# Minibinder design against bacterial D-lactate dehydrogenase

The site on this bacterial fermentative D-lactate dehydrogenase posed a mixed chemical problem. A binder had to cover nonpolar side chains spread over helices and loops, satisfy the exposed backbone of a strand, and accommodate the charged residues among them. All structures and effects reported here were computed, not measured.

Target sequence: MRITLFSSKTYDRDSFLAANRPHGFELHFLEARLDPDTATLAAGAEVVCPFVNDVLSAPVLEKLAAGGTRLIALRSAGYNHVDLACAQRLGLPVVRVPAYSPHAVAEHTVALILGKGDRFIFRTSS

Starting binder, 75 residues: MSSEEEPSPEELEKYYSVLAFIASYIIEEYRRAGIKVSPDSPEFEKMFEYIVIAASPSLAESMREFLKEFIRRNQ

Predicted complex (target, then binder):
Amino acid sequence: MRITLFSSKTYDRDSFLAANRPHGFELHFLEARLDPDTATLAAGAEVVCPFVNDVLSAPVLEKLAAGGTRLIALRSAGYNHVDLACAQRLGLPVVRVPAYSPHAVAEHTVALILGKGDRFIFRTSS
Amino acid sequence: MSSEEEPSPEELEKYYSVLAFIASYIIEEYRRAGIKVSPDSPEFEKMFEYIVIAASPSLAESMREFLKEFIRRNQ
């Protein structure tokens, strides 16, 4: 299974390579930002891993899906850069991979629940 | 007529492989910080809600049960 990372940095490479050792995924690290022009670079990747400054607008998500993307794995605390309604229409689940310590992750998740962000899990009923 | 929302068994295996990858990273970082994550703990729920931003209700339920079992196997 291929995972393509956009806007990758040395920290991303080191962290992902170490965590990937028991799983053996094919990791592709791109320094380029994800936008409508670079989305085709992810063709053949089942998982795309963007960062906070990457563009996940409807046109981008549509190109990713056409190129075989089945999962969006965010490595950013926020997800305002993702058109979640479009991801839902395309059947693209969106998950979040931590890029910093689990303690900071746990604290940040609580802030999102108690603060501005709600509805972090997609719901189809009612 | 037919539902397109239900993932195939092959798709579920791919999603579970990514979840195992993410969860092993988070659990290891928690262990280094002295935090234990067990399937029935508040820490599990915080971790799950951090990981899964959007998914269908059936897929989210399947992901949750997979992660609980993954943690039990890797205690």

The binder's first helix ran from the target's Arg70 past Phe25 to Pro98. Its second helix and the following loop hydrogen-bonded to the target's Val94 and Arg96, and its third helix reached the target's Pro93. Each step mutated the binder and was compared with the running best, initially the starting design.

Step 1. Lysine went in place of Tyr30, a first-helix residue that only grazed the target's Ala106. Predicted binding was essentially unchanged, and the running best stayed. The pose shifted and Lys30 made no lasting contact, which suggested that the ring had contributed little at this stage.

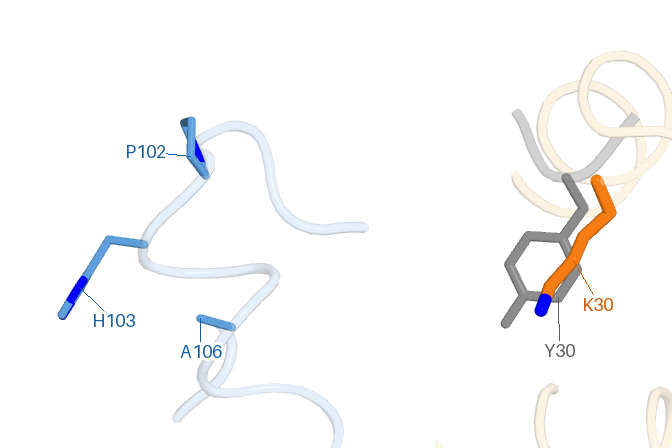
Lysine in place of Tyr30 near the target's Pro102, His103 and Ala106, with the old side chain gray, the new one orange and target residues blue. Dashes in these pictures mark polar contacts in a single prediction; the discussion ignores those that don't recur across predictions.

Step 2. Lysine in place of Ala20, valine in place of Ile22 and glutamate in place of Lys46 came together. In the first helix, Ala20 had brushed the target's His23 and Ile22 had rested on its Val97; Lys46, in the second, had no steady partner. The variant was predicted to bind more weakly and was dropped. It had no reliable pose. Shortening Ile22 may have loosened a nonpolar contact, but the charge changes could also have been responsible.

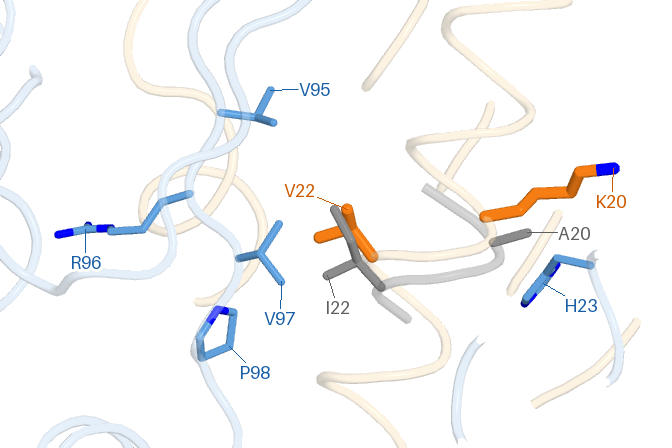
Valine in place of Ile22 and lysine in place of Ala20, with the target's His23, Val97 and Pro98.

Step 3. Glutamine went in place of Glu11, which had formed a salt bridge from the first helix to the target's Arg70. This design was predicted to bind far more tightly and became the running best. Gln11 lay against Arg70 without the charge pairing. The pose shifted, bringing the binder's Tyr25 onto the target's Tyr100 and taking its Val18 off the target's Met1. Exposed salt bridges often contribute little, and the neutral amide may have allowed better seating, though the contacts did not fully explain so large a gain.

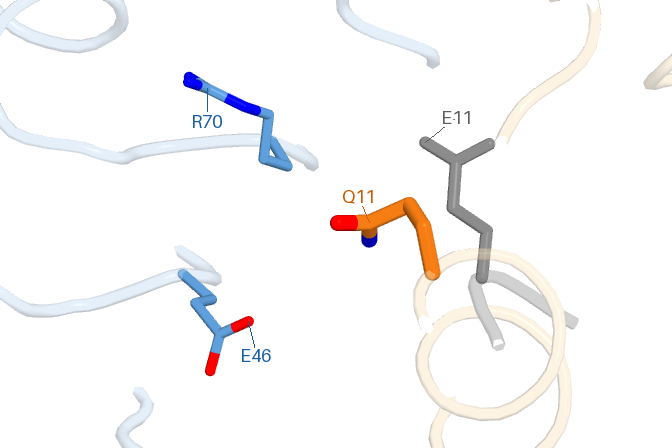
Glutamine in place of Glu11, with the target's Glu46 and Arg70.

Step 4. Lysine went in place of Leu59, the third-helix residue lying on the target's Pro93. Predicted binding was much weaker, and the mutation was discarded. No pose could be assigned with confidence. A proline ring offers a nonpolar surface and no countercharge, so it probably suited leucine better.

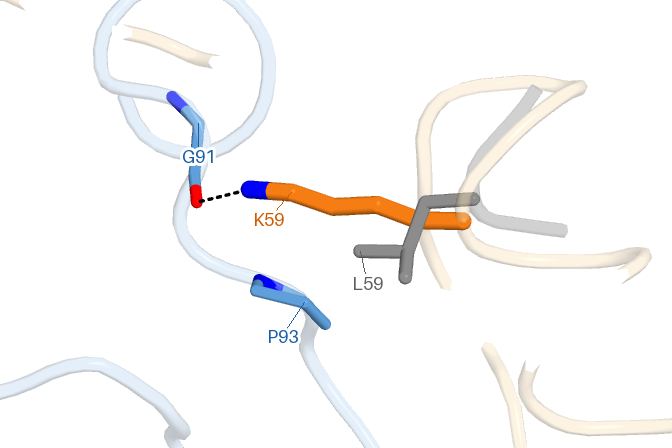
Lysine in place of Leu59, with the target's Gly91 and Pro93.

Step 5. This variant had glutamine in place of Tyr25, leucine in place of Tyr50 and isoleucine in place of Ala54. Tyr25 had touched the target's Pro98 and Tyr100, and Tyr50, in the second helix, its Arg96 and Pro98. The loop residue Ala54 had lain against the target's Val94, sharing a backbone hydrogen bond. The variant was predicted to bind far more weakly and was set aside. Its pose was uncertain. Losing both rings around Pro98, or crowding the strand, could have been the cause.

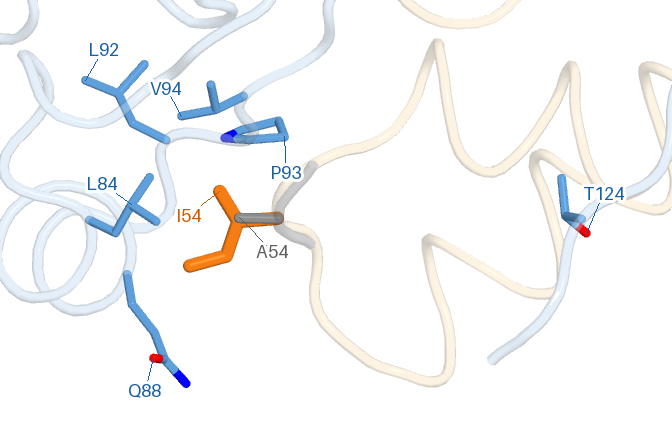
Isoleucine in place of Ala54, with the target's Leu92, Pro93 and Val94.

Step 6. Tryptophan went in place of Glu49, a second-helix residue in marginal contact with the target's Phe122. The result was predicted to bind much more weakly and was not kept. Without a dependable pose, contacts offered no explanation. A nearby aromatic residue was evidently not enough to make a bulky ring useful here.

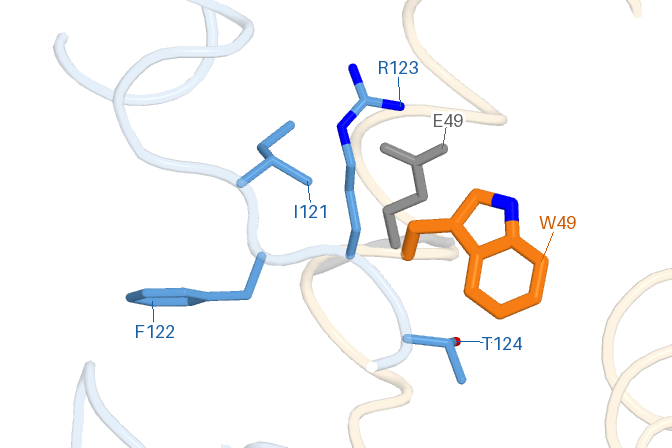
Tryptophan in place of Glu49, overlaid on the earlier pose beside the target's Ile121, Phe122 and Arg123.

Step 7. Isoleucine went in place of both Phe21 and Tyr25, and valine in place of Ile51. From the first helix, Phe21 had contacted the target's Phe16, Ala19, Asn20, His23 and Phe25. Tyr25 had covered the target's Pro98 and Tyr100, and Ile51, in the second helix, had bonded to the backbone of its Arg96. Predicted binding fell sharply, so the running best stood. In a shifted pose, Ile21 reached only His23 and Phe25, and Ile25 merely skimmed the target's Ser15, Ala19 and Val97. Val51 kept the backbone bond, but the binder's Tyr15 left the target's Leu71 and Pro93. Despite new contacts elsewhere, the isoleucines probably filled less of the surface than the rings had.

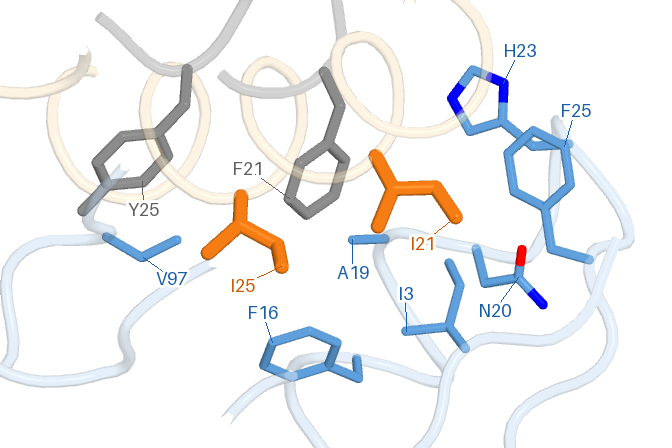
Isoleucine in place of Phe21 and Tyr25, with the target's Phe16, Ala19, His23, Phe25 and Val97.

Step 8. Glutamate in place of both Ser17 and Tyr25 was combined with leucine in place of Ile51. Ser17, in the first helix, had touched the target's Phe25, Tyr25 its Pro98 and Tyr100, and Ile51 its Arg96 backbone. The combination was predicted to bind far more weakly and was rejected. No convincing pose emerged. Carboxylates are costly to bury against nonpolar rings, a plausible cause, although no mutation was isolated.

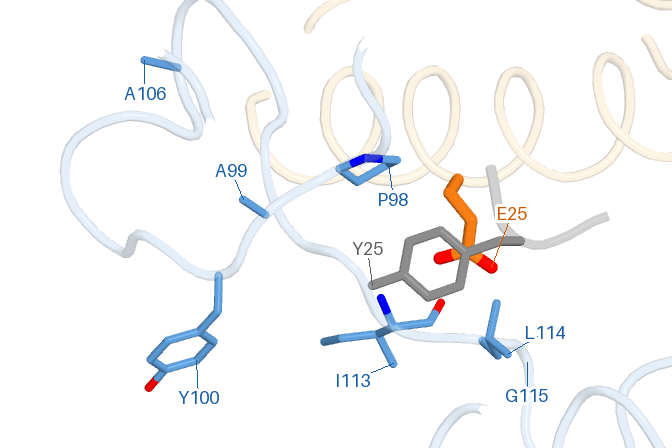
Glutamate in place of Tyr25, with the target's Pro98, Ala99 and Tyr100.

Step 9. The mutations were glutamate in place of Tyr25, tyrosine in place of Glu49 and serine in place of Ile53. Tyr25 had rested on the target's Pro98 and Tyr100, and Glu49 had grazed its Phe122. Ile53, in the loop, had contacted the target's Tyr79, Val94, Val95 and Arg96, with a backbone bond to Val94. Much weaker binding was predicted, and the variant was dropped. Its placement was unresolved. Two nonpolar contact residues had become polar, and either change might have been costly.

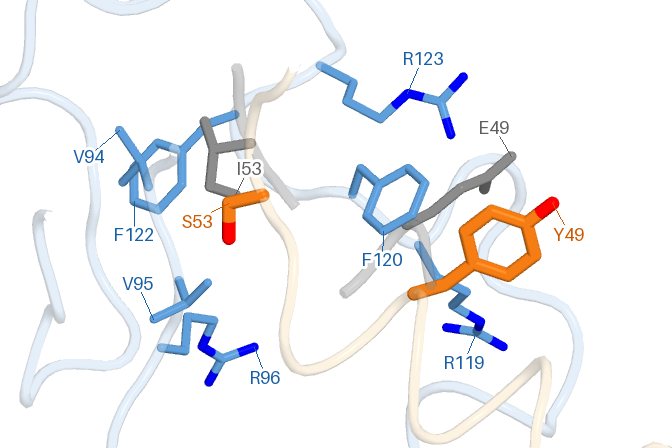
Serine in place of Ile53 and tyrosine in place of Glu49, with the target's Val94, Val95, Arg96 and Phe122.

Step 10. Tryptophan went in place of Tyr50, tyrosine in place of Ile53 and isoleucine in place of Ala54. The old residues had lined the target's strand, Tyr50 at Arg96 and Pro98, and the other two bonded to Val94. This design was predicted to bind far more weakly and was not carried forward. It lacked a trustworthy pose. All three side chains had grown, perhaps too much for the backbones to pair.

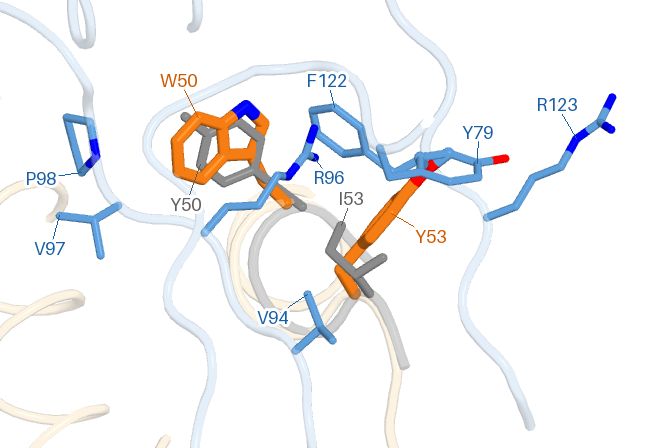
Tyrosine in place of Ile53 and tryptophan in place of Tyr50, with the target's Tyr79, Val94, Arg96 and Pro98.

Step 11. The same stretch received glutamate in place of Tyr50, aspartate in place of Ile51 and valine in place of Ile53. Together the old residues had contacted the target's Tyr79, Val94 to Arg96, and Pro98. Predicted binding weakened greatly, leaving the running best unchanged. The binder adopted a different pose, with Glu50 lacking a stable partner, Asp51 hardly reaching Arg96, and Val53 resting on Val95 alone. Both backbone bonds from positions 51 and 53 were gone. The acids apparently could not substitute for nonpolar contact, even beside an arginine.

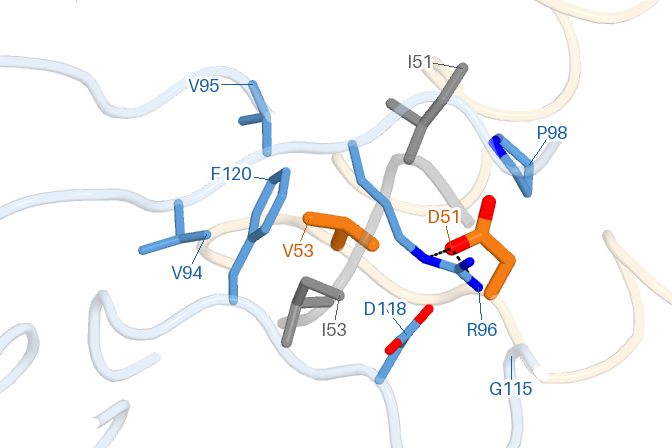
Valine in place of Ile53 and aspartate in place of Ile51, with the old binder overlaid on the new pose by the target's Val94, Val95 and Arg96.

Step 12. Serine went in place of Phe21, whose ring had sat among the target's Phe16, Ala19, Asn20, His23 and Phe25. The mutant was predicted to bind much more weakly and was discarded. No reliable pose remained. This single mutation pointed to Phe21 as an anchor, probably because it filled a space that a small polar side chain could not.

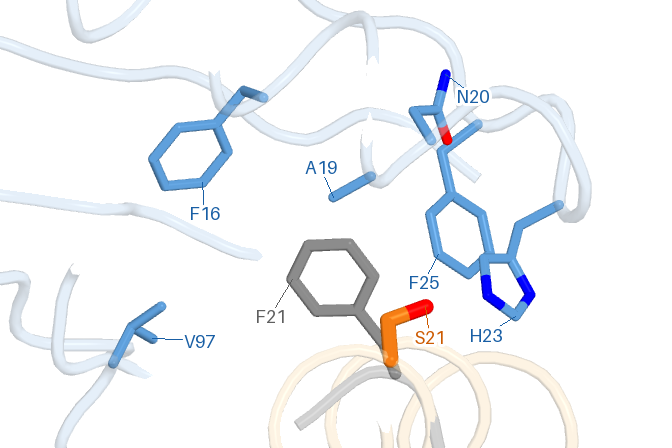
Serine in place of Phe21, with the target's Phe16, Ala19, Asn20, His23 and Phe25.

Step 13. Methionine in place of Tyr25 came with glycine in place of Ala54 and valine in place of Ala55. Tyr25 had touched the target's Pro98 and Tyr100, Ala54 had bonded to and lain against its Val94, and Ala55, also in the loop, had brushed its Pro93. The design was predicted to bind more tightly and became the running best. Met25 kept both partners and added the target's Ala19 and Val97. Gly54 retained the backbone bond, and Val55 settled on Pro93. The binder's Ile26 and Tyr30 gained the target's Ile113 and its Lys46 gained the target's Leu114, while its Ile22 left the target's Val95. Broader nonpolar coverage was the likely benefit, but no one mutation could be credited.

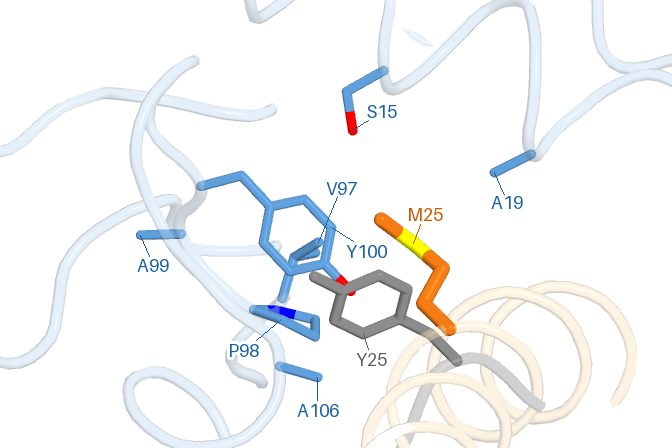
Methionine in place of Tyr25, with the target's Ala19, Val97, Pro98 and Tyr100.

Step 14. Valine went in place of Ile53, which now touched the target's Tyr79, Leu84 and Val94 to Arg96. Predicted binding stayed about the same, and isoleucine was retained. Val53 preserved all those contacts and the backbone bond. The binder's Tyr50 gained a hydrogen bond to the target's Val97 backbone, while its Val55 lost the target's Pro93. Either branched side chain seemed adequate, which cast further suspicion on the acids in step 11.

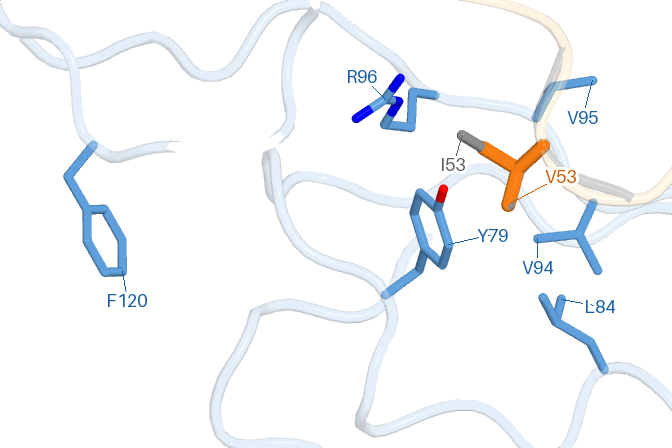
Valine in place of Ile53, with the target's Tyr79, Leu84, Val94, Val95 and Arg96.

Step 15. Leucine went in place of Val55, the loop residue on the target's Pro93. The variant was predicted to bind far more weakly and was set aside. Leu55 still touched Pro93, but the binder's Val18 moved from the target's Leu71 to its Met1, and the binder's Tyr50 lost the target's Pro98. The longer side chain may have disturbed the seating, though these modest changes did not explain the size of the loss.

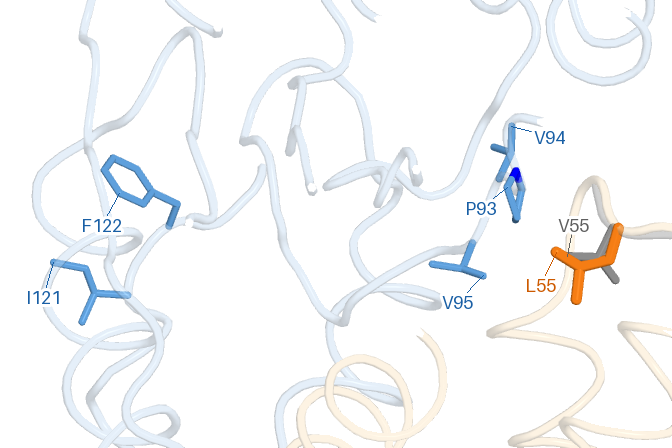
Leucine in place of Val55, with the target's Pro93, Val94 and Val95.

Step 16. Glutamate went in place of both Lys14 and Lys46, and alanine in place of Ile26. In the first helix, Lys14 had touched the target's Met1 and formed a salt bridge with its Glu46, and Ile26 had contacted its Pro98 and Ile113. Lys46 had rested on the target's Leu114. Weaker binding was predicted, and the running best held. In a shifted pose, Glu14 paired with the target's Arg70 but sat near the like charge of the target's Glu46. Ala26 scarcely reached Pro98, while the binder's new Glu46 stayed on Leu114. The binder's Gln11 and Tyr15 lost their links to Arg70. Repulsion and lost packing could both have contributed.

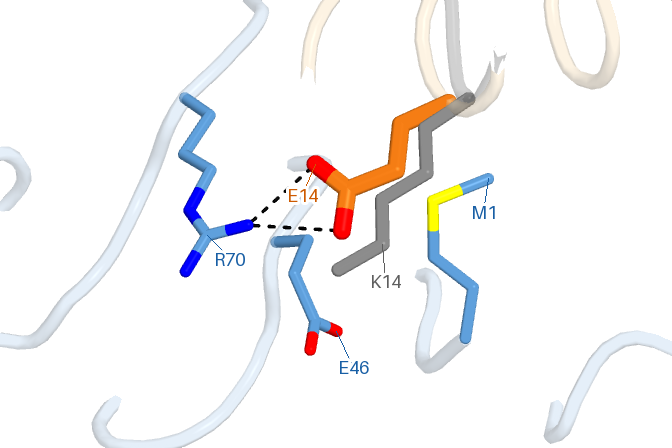
Glutamate in place of Lys14, with the target's Met1, Glu46 and Arg70.

Step 17. Arginine went in place of both Tyr15 and Ile53, and isoleucine in place of Val18. In the first helix, Tyr15 had hydrogen-bonded to the target's Arg70 backbone and covered its Leu71 and Pro93, while Val18 had also touched Leu71. Ile53 had sat against the target's strand, Tyr79 and Leu84. The variant was predicted to bind much more weakly and was rejected. Its pose could not be established. Positive charges on nonpolar patches beside the target's Arg70 and Arg96 were a plausible cause.

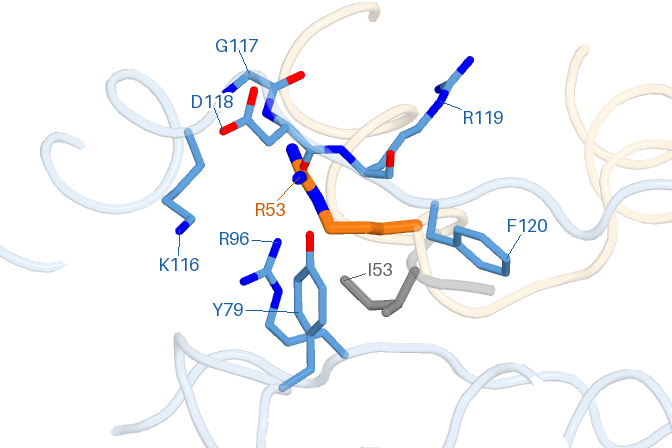
Arginine in place of Ile53, overlaid on the earlier pose near the target's Tyr79, Arg96 and Asp118.

The best design overall came from step 13 and carried Gln11, Met25, Gly54 and Val55. It had a confidently modelled interface and was predicted to bind far more tightly than the starting design.

Final sequence: MSSEEEPSPEQLEKYYSVLAFIASMIIEEYRRAGIKVSPDSPEFEKMFEYIVIGVSPSLAESMREFLKEFIRRNQ

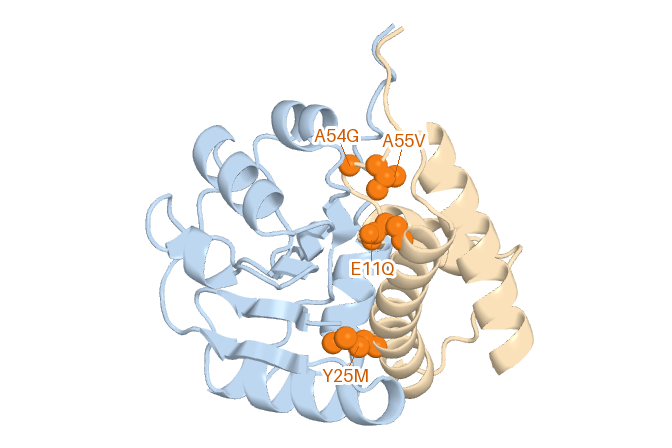
The final complex, with the target pale blue, the binder pale orange and side chains that differ from the start as orange spheres.

The predictions favored a binder that held this target through well-fitted nonpolar side chains and backbone pairing. Single mutations supported phenylalanine at binder position 21, between the target's Phe16 and Phe25, and valine at 55 and leucine at 59, both on the target's Pro93. Position 53 accepted isoleucine or valine against the target's strand, and neutral glutamine was preferred to glutamate at 11.

Less direct evidence, from combined mutations, favored methionine at binder position 25, isoleucine at 26 and tyrosine at 50 around the target's Pro98. It also supported tyrosine at 15, lysine at 14 opposite the target's Glu46, and a nonpolar residue at 51 and a small one at 54, where the backbones paired. The predictions argued against shrinking Phe21, adding bulk at 49 or 55, crowding the strand, and putting charges on nonpolar contacts, even with an opposite charge nearby.